# Nanobody variants against an HTH marR-type domain-containing protein

Target, an HTH marR-type domain-containing protein: MKTEDRLGLLLWFRLSRFYNKSIRETNQHLKEWNVSAAQFDVLAQVGGHNRLTQQELGNKLFVTKGNITQLLNKMEQLEWIHREQEGTTKYISLTEKGKALYEEIVPPQETFQAEQFQNLNVEERHQLLKLLKKLQ

Starting nanobody, numbered sequentially: QLQLVESGGGLVQPGGSLRLSCEASGFISGIKNGGWYRQAPGKQRELVAYISSYGDIKYADSVKGRFTISRDNAKNTVYLQMNSLRPEDTAIYYCAKLGINESGNPTLYWGKGTPVTVSS

Computed backbone of the complex, before any changes:
């Protein structure tokens, strides 16, 4: 195995280990509120942007259009989101229940996610972000 | 029985102050999270301030720097200190708490409301 291939393999294992540990810890808080990871992503995106169209939301998530429809229907049934018509465009925003739920789960998960990088200084975090964008 | 009871509302002149209290009863864990919402006549109910179970605080932009939310878990009470009150702060103020219902789903529990009028 070439030296550069060994480095790539080490990077892969380090990223995988980092991600798997982080996602496991993330899910504990979501379970306390009976919220799935997909529902969390919608809450975070809609709450972070005040409102979004379904197309904009789909572009920010890794969910297919068909899956996002079922996800949003469930969240609307739970009264976490509601939809508003303005002209020909439908917008998705959080209900008051959704806003309260957002405040309970989104800020602590964002804080936890940011803390996973605390062993890097600010310049190192910027460099890592630049490198990760190259891999996309 | 789960109850949220607001107090401290009333009539105050512009620039004045009020302190709202919300006492919770019947909740298993007491009041660890809670918020204040308001509804002016003809308008939708809106978030004013929320304190989460882990201690983080959110304010509406219109009240930042003037209102302060706090809690006393030993008394199962959430407070809203309202300073530099303006006529546009006139509304019925509601205490709310996010809990889990019998089906395991997040649910907002509401108080009856306490009116606040800011007028000369």
């Amino acid at each position: 195995m070439k030296t550069e291939d060994r480095l790539g393999l080490l990077l892969w294992f380090r990223l995988s280990r980092f991600y798997n540990k982080s996602i496991r810890e993330t899910n504990q808080h979501l379970k306390e509120w009976n919220v799935s990871a997909a529902q969390f992503d919608v809450l975070a995106q809609v709450g972070g942007h005040n409102r979004l169209t379904q197309q904009e939301l789909g572009n920010k998530l890794f969910v297919t259009k068909g899956n996002i429809t079922q996800l949003l229907n469930k969240m609307e049934q739970l009264e976490w989101i509601h939809r508003e018509q303005e002209g020909t465009t439908k917008y998705i925003s959080l209900t008051e229940k959704g806003k309260a739920l957002y405040e309970e789960i989104v800020p602590p998960q964002e804080t936890f996610q940011a803390e996973q990088f605390q062993n890097l200084n600010v310049e190192e975090r910027h460099q890592l972000l630049k490198l990760l964008k190259k891999l996309q | 029985q789960l109850q949220l009871v607001e107090s401290g509302g009333g009539l105050v002149q512009p620039g004045g102050s009020l302190r709202l209290s919300c006492e919770a009863s019947g909740f298993i864990s007491g009041i660890k999270n809670g918020g204040w919402y308001r509804q002016a006549p003809g308008k939708q109910r809106e978030l004013v301030a929320y304190i989460s179970s882990y201690g983080d605080i959110k304010y509406a932009d219109s009240v930042k720097g003037r209102f302060t939310i706090s809690r006393d878990n030993a008394k199962n009470t959430v407070y809203l200190q309202m300073n530099s009150l303006r006529p546009e702060d006139t509304a019925i103020y509601y205490c709310a708490k996010l809990g889990i219902n019998e089906s395991g789903n997040p649910t907002l529990y509401w108080g009856k409301g306490t009116p606040v009028t800011v007028s000369s």

All structures and binding outcomes here were computed, and none was measured in an experiment.

## Step 1: N33G

With N33G, the binder's predicted association with the target improved greatly. The starting design could not be placed reliably, whereas this variant settled with the backbone of G33, in CDR1, hydrogen-bonded to target E104. Removing the side chain may have let the loop approach that carboxylate. The variant became the incumbent.

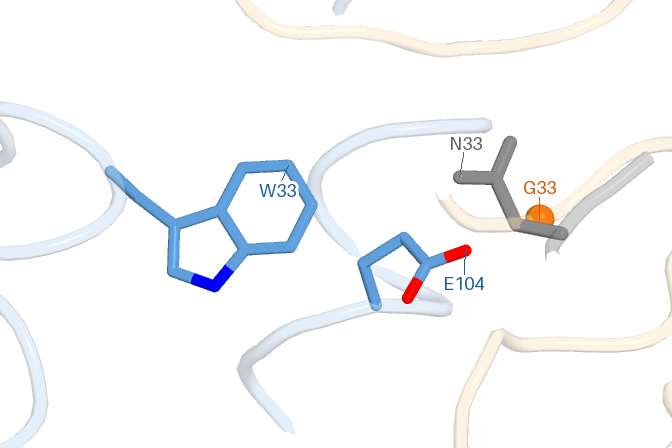
N33G near target W33 and E104, with the old side chain in gray, the new in orange and target residues in blue. The close-ups each come from a single predicted structure, whose polar contacts are dashed; the text counts only contacts that most of the models share.

## Step 2: G33K+D56K

Put simply, G33K+D56K made the modelled binder stick far less tightly. G33 had bonded to target E104 and D56, in CDR2, had grazed target P107, but now no reliable pose emerged. Either lysine could have been responsible, and neither was kept.

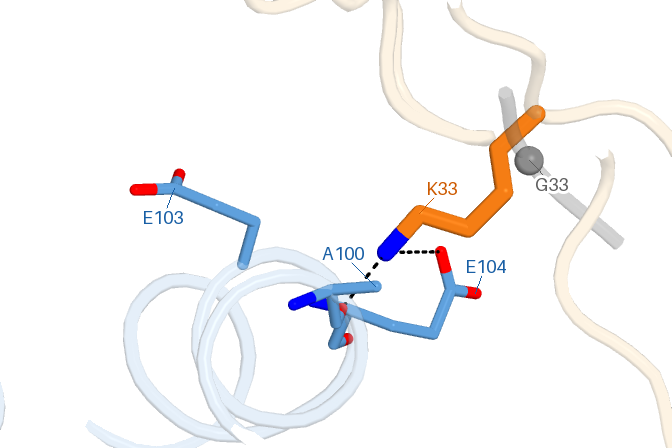
G33K with target A100, E103 and E104.

## Step 3: Y54R+I100H

When Y54R+I100H went into the binder, predicted affinity rose. In CDR2, R54 preserved the tyrosine's packing on target P108 and added a hydrogen bond to its backbone. In CDR3, I100 had rested on target W33, whereas H100 only brushed target E32 and W33. Elsewhere, binder R45 gained a salt bridge to target E96, while binder D56 and L108 settled against target P108 and A100, respectively. Both changes were carried forward, their separate effects unknown.

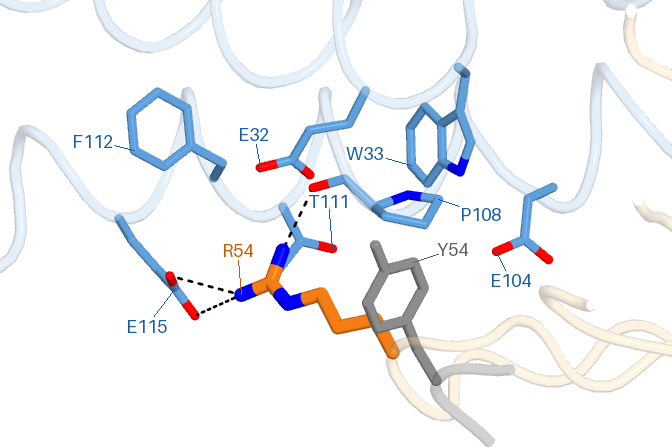
Y54R, with target residues including P108, T111, F112 and E115.

## Step 4: T107D

With T107D, the computed association seemed to hold. In CDR3, a glancing contact with target K97 became a salt bridge. However, binder G33 lost its bond to target E104 and framework Y37 let go of target E96, which may have cancelled the gain. The incumbent stayed.

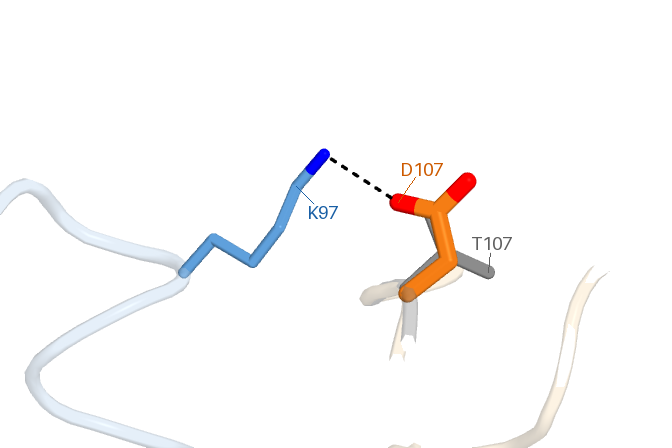
T107D beside target K97.

## Step 5: L108M

In short, L108M was predicted to make the binder stick much less tightly. The CDR3 leucine had lain against target E96 and A100, while methionine met K97 and A100. Binder R45 lost its salt bridge to target E96, and binder D56 left target P108. Branched leucine may have fitted this spot better than flexible methionine, and it was retained.

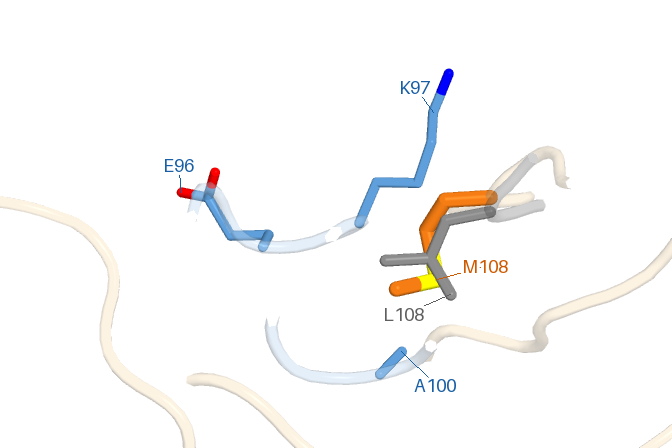
L108M among target E96, K97 and A100.

## Step 6: Y50K+L108E

When Y50K+L108E was introduced, predicted affinity fell steeply. Y50, in CDR2, had covered target A100, E103 and E104 and hydrogen-bonded to E104, while binder L108 had touched target E96 and A100. The variant had no dependable pose, perhaps because charges were costly to bury around that alanine. It was dropped.

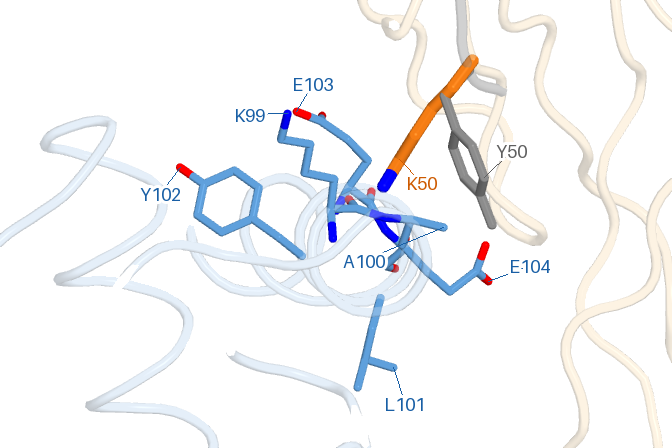
Y50K, overlaid on the earlier design's pose, with target K99 through E104.

## Step 7: G33A

With G33A, the modelled association appeared unchanged. The backbone bond to target E104 faded to a light touch, so it was apparently dispensable. Binder R54 gained contact with target H29, and binder K32 lost its packing on target W33. A methyl group seemed tolerable, but the incumbent kept glycine.

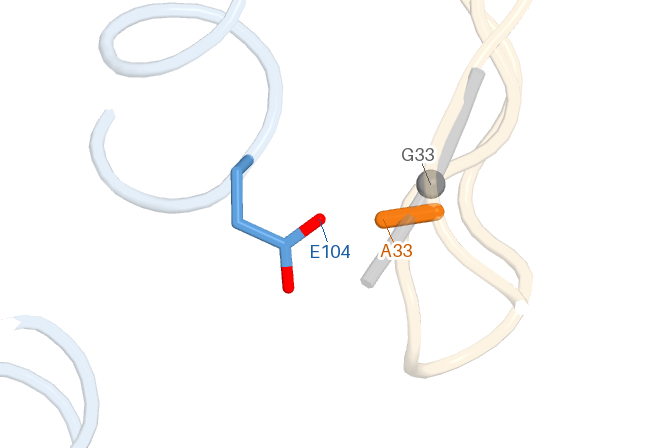
G33A beside target E104.

## Step 8: L98W

Put simply, L98W greatly loosened the binder's predicted grip. The CDR3 leucine had nestled against target A100, L101 and E104. Tryptophan reached target W33 as well, and binder H100 bonded to that residue's backbone. Yet framework Y37 and R45 lost their packing on target E96, and Y37 its hydrogen bond too. The bulky ring may have levered the framework away, and it was not kept.

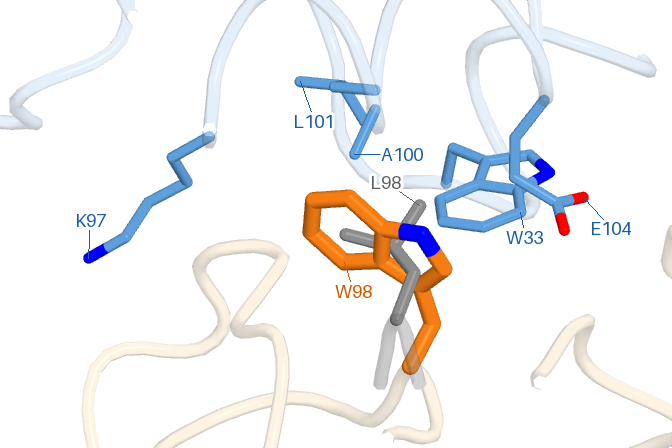
L98W among target W33, K97, A100, L101 and E104.

## Step 9: K32R+S52T

When the binder received K32R+S52T, computed affinity dropped sharply. In CDR1, R32 kept the lysine's contact with target W33 and added a salt bridge to target E32. In CDR2, T52 touched target E103 as well as the serine's partner, E104. Although CDR3 gained hydrogen bonds, binder Y37 lost its bond to target E96 and binder D56 left target P108. These mixed shifts did not explain so large a fall. The incumbent stood.

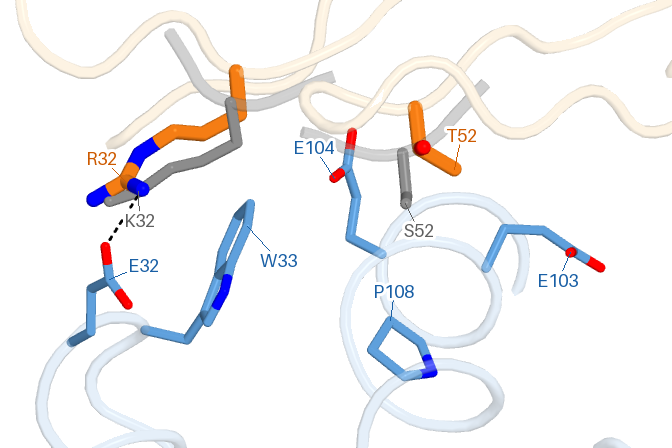
K32R+S52T with target E32, W33, E103, E104 and P108.

## Step 10: Y50K+N105F

With Y50K+N105F, the predicted association deteriorated severely. The pair removed the ring lying across target A100, E103 and E104 and the CDR3 amide bonded to target N34, and no credible pose remained. The echo of step 6 implicated Y50K, though neither step isolated it. Both changes were discarded.

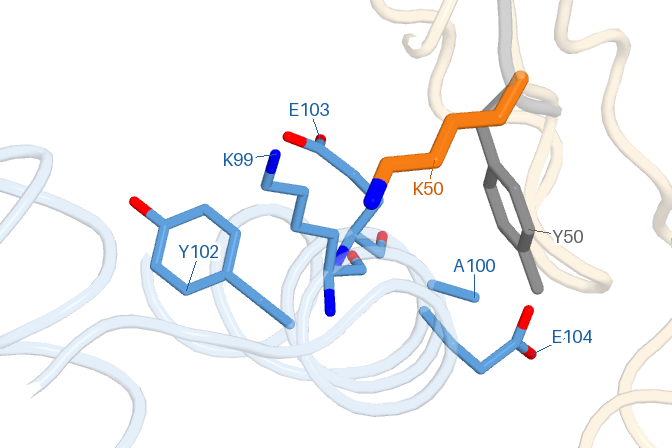
Y50K, overlaid on the earlier design's pose, with target K99, A100, Y102, E103 and E104.

## Step 11: S53D

In short, S53D left the modelled binder sticking about as before. The CDR2 serine had bonded to target E104 through both backbone and side chain. Aspartate kept only the backbone bond and brought like charges together, suggesting that the hydroxyl contributed little. The incumbent kept serine.

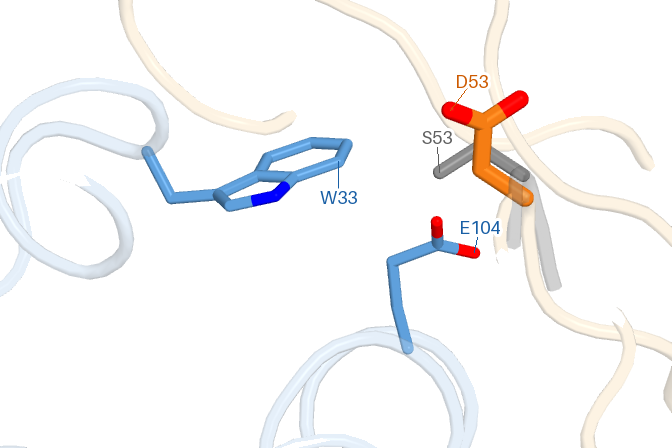
S53D near target W33 and E104.

## Step 12: K58Y

When K58Y went in, predicted affinity rose. The CDR2 lysine had leaned on target E103 alone, while tyrosine spanned target K99 and E103, and framework L47 also reached K99. The ring probably offered a broader surface to their aliphatic stems, and removing a positive charge near K99 may have helped. This variant became the incumbent.

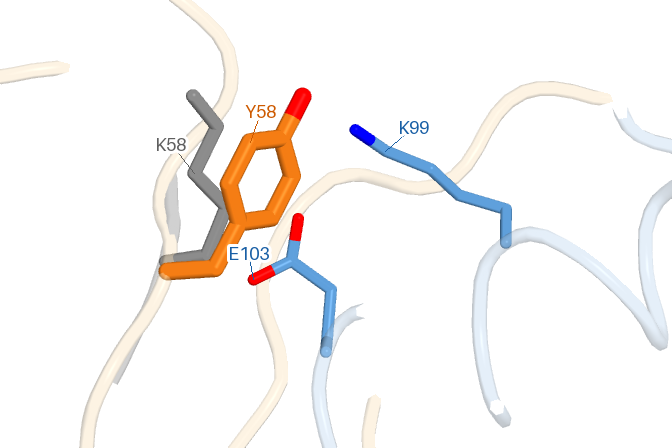
K58Y with target K99 and E103.

## Step 13: G33T+S52K

With G33T+S52K, the computed association became much weaker. T33, like the incumbent's glycine, only skimmed target E104. K52 traded the serine's packing on E104 for a salt bridge to target E103. Meanwhile binder K32 lost the incumbent's contacts with target E32 and W33, and binder Y50 came off target A100. The new bridge apparently could not compensate, and the pair was dropped.

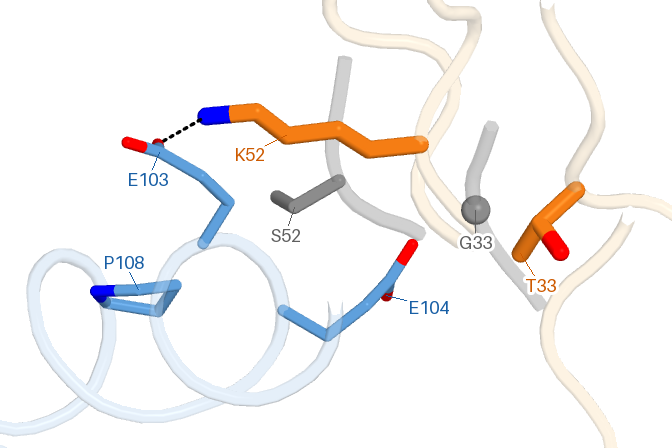
G33T+S52K with target E103, E104 and P108.

## Step 14: N101S

Put simply, N101S left predicted binding about where it was. Neither residue at this CDR3 position made lasting contact with the target, which probably accounted for the indifference. The incumbent stayed.

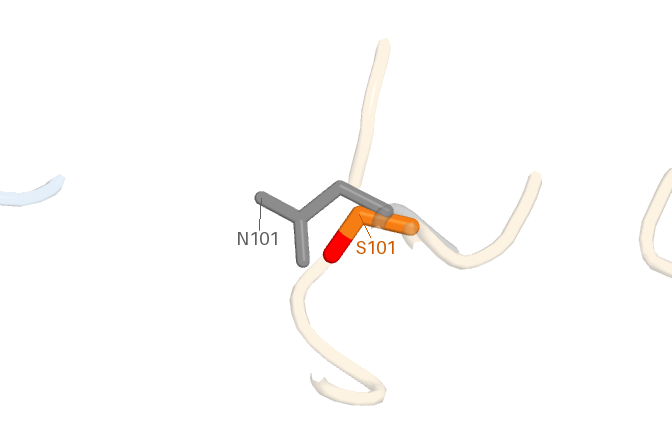
N101S, with no target residue close enough to be drawn.

## Step 15: H100M

When H100M was introduced, modelled affinity held. Methionine still lay against target W33 but lacked the bond that the incumbent's histidine made to the backbone of target E32. Binder K32 lost its salt bridge to E32, while the backbone of binder G104 bonded to target N34. The exchange seemed even, and histidine remained.

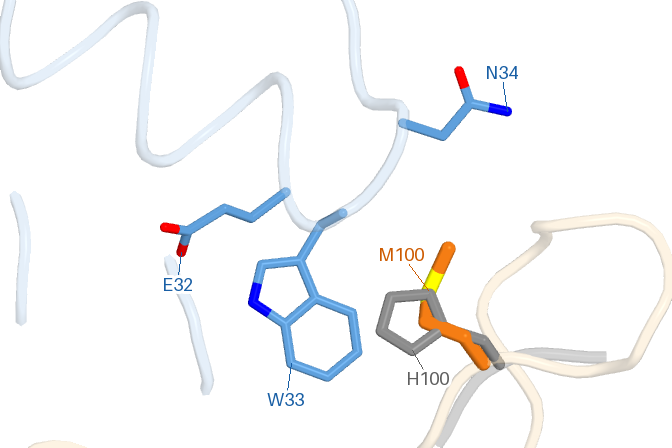
H100M near target E32, W33 and N34.

## Step 16: G33Y+G99S

With G33Y+G99S, the predicted association deteriorated. Y33 pressed on target E104, which glycine had only grazed, while position 99 in CDR3 stayed marginal to target W33. Binder K32 lost hold of target E32 and W33, as in step 13, so a larger neighbor may have displaced it. Neither change was kept.

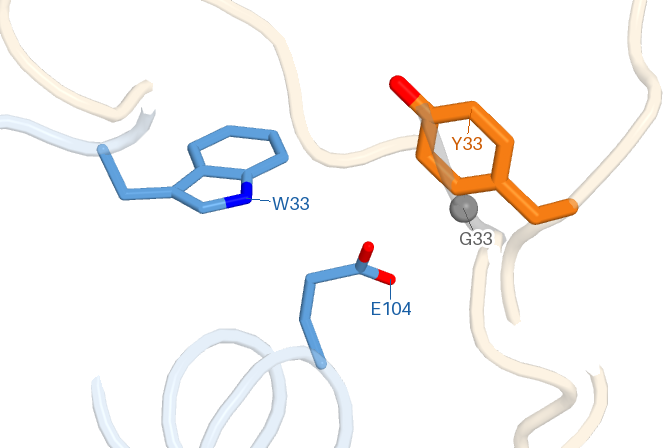
G33Y with target W33 and E104.

## Step 17: K32Y+L98V

In short, K32Y+L98V made the modelled binder stick less tightly. Y32 swapped the salt bridge to target E32 for a bond to its backbone, and lay against target W33 and E104. The shorter V98 still met target A100 and E104 but no longer reached W33 or L101. Binder L108 left target E96, and new CDR3 contacts with target N34 and L78 apparently fell short of compensating. The incumbent stood.

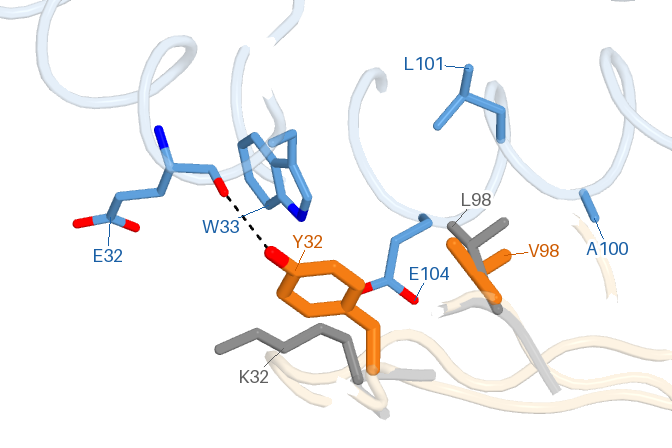
K32Y+L98V among target E32, W33, A100, L101 and E104.

## The final design

The best design came from step 12 and carried N33G+Y54R+K58Y+I100H. It was predicted to bind far better than the start, with moderate confidence in its interface.

Final sequence: QLQLVESGGGLVQPGGSLRLSCEASGFISGIKGGGWYRQAPGKQRELVAYISSRGDIYYADSVKGRFTISRDNAKNTVYLQMNSLRPEDTAIYYCAKLGHNESGNPTLYWGKGTPVTVSS

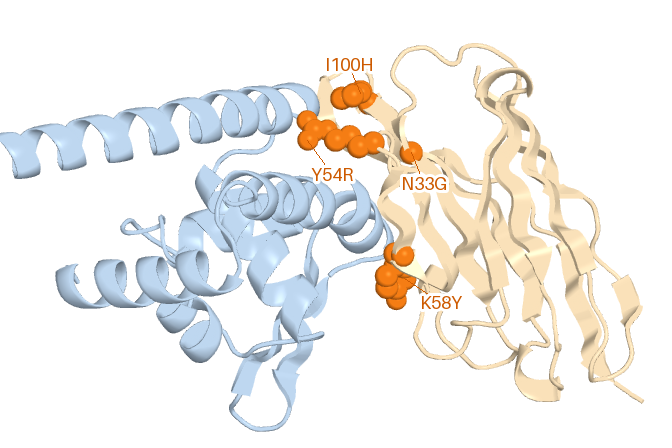
The final complex, with the target in pale blue, the binder in pale orange and side chains that differ from the start as orange spheres.

## What this target wanted

The predictions favored close packing along the target helix from E96 to E104. Binder Y50 supplied a hydrogen-bonding ring, Y58 a second aromatic surface, and L98 and L108 medium-sized, branched hydrophobes. Framework Y37 and R45 held target E96, while binder K32, H100 and R54 reached target E32, W33 and P108, respectively. Binder position 33 did best with glycine or alanine, and positions 53, 100, 101 and 107 each tolerated a change.

The predictions disfavored tryptophan at binder position 98 and methionine at 108. Paired changes also counted, less conclusively, against lysine at 50 or 52, larger residues at 33, valine at 98 and replacing K32. Added salt bridges brought no predicted benefit when established contacts with target E96 or A100 were lost alongside them.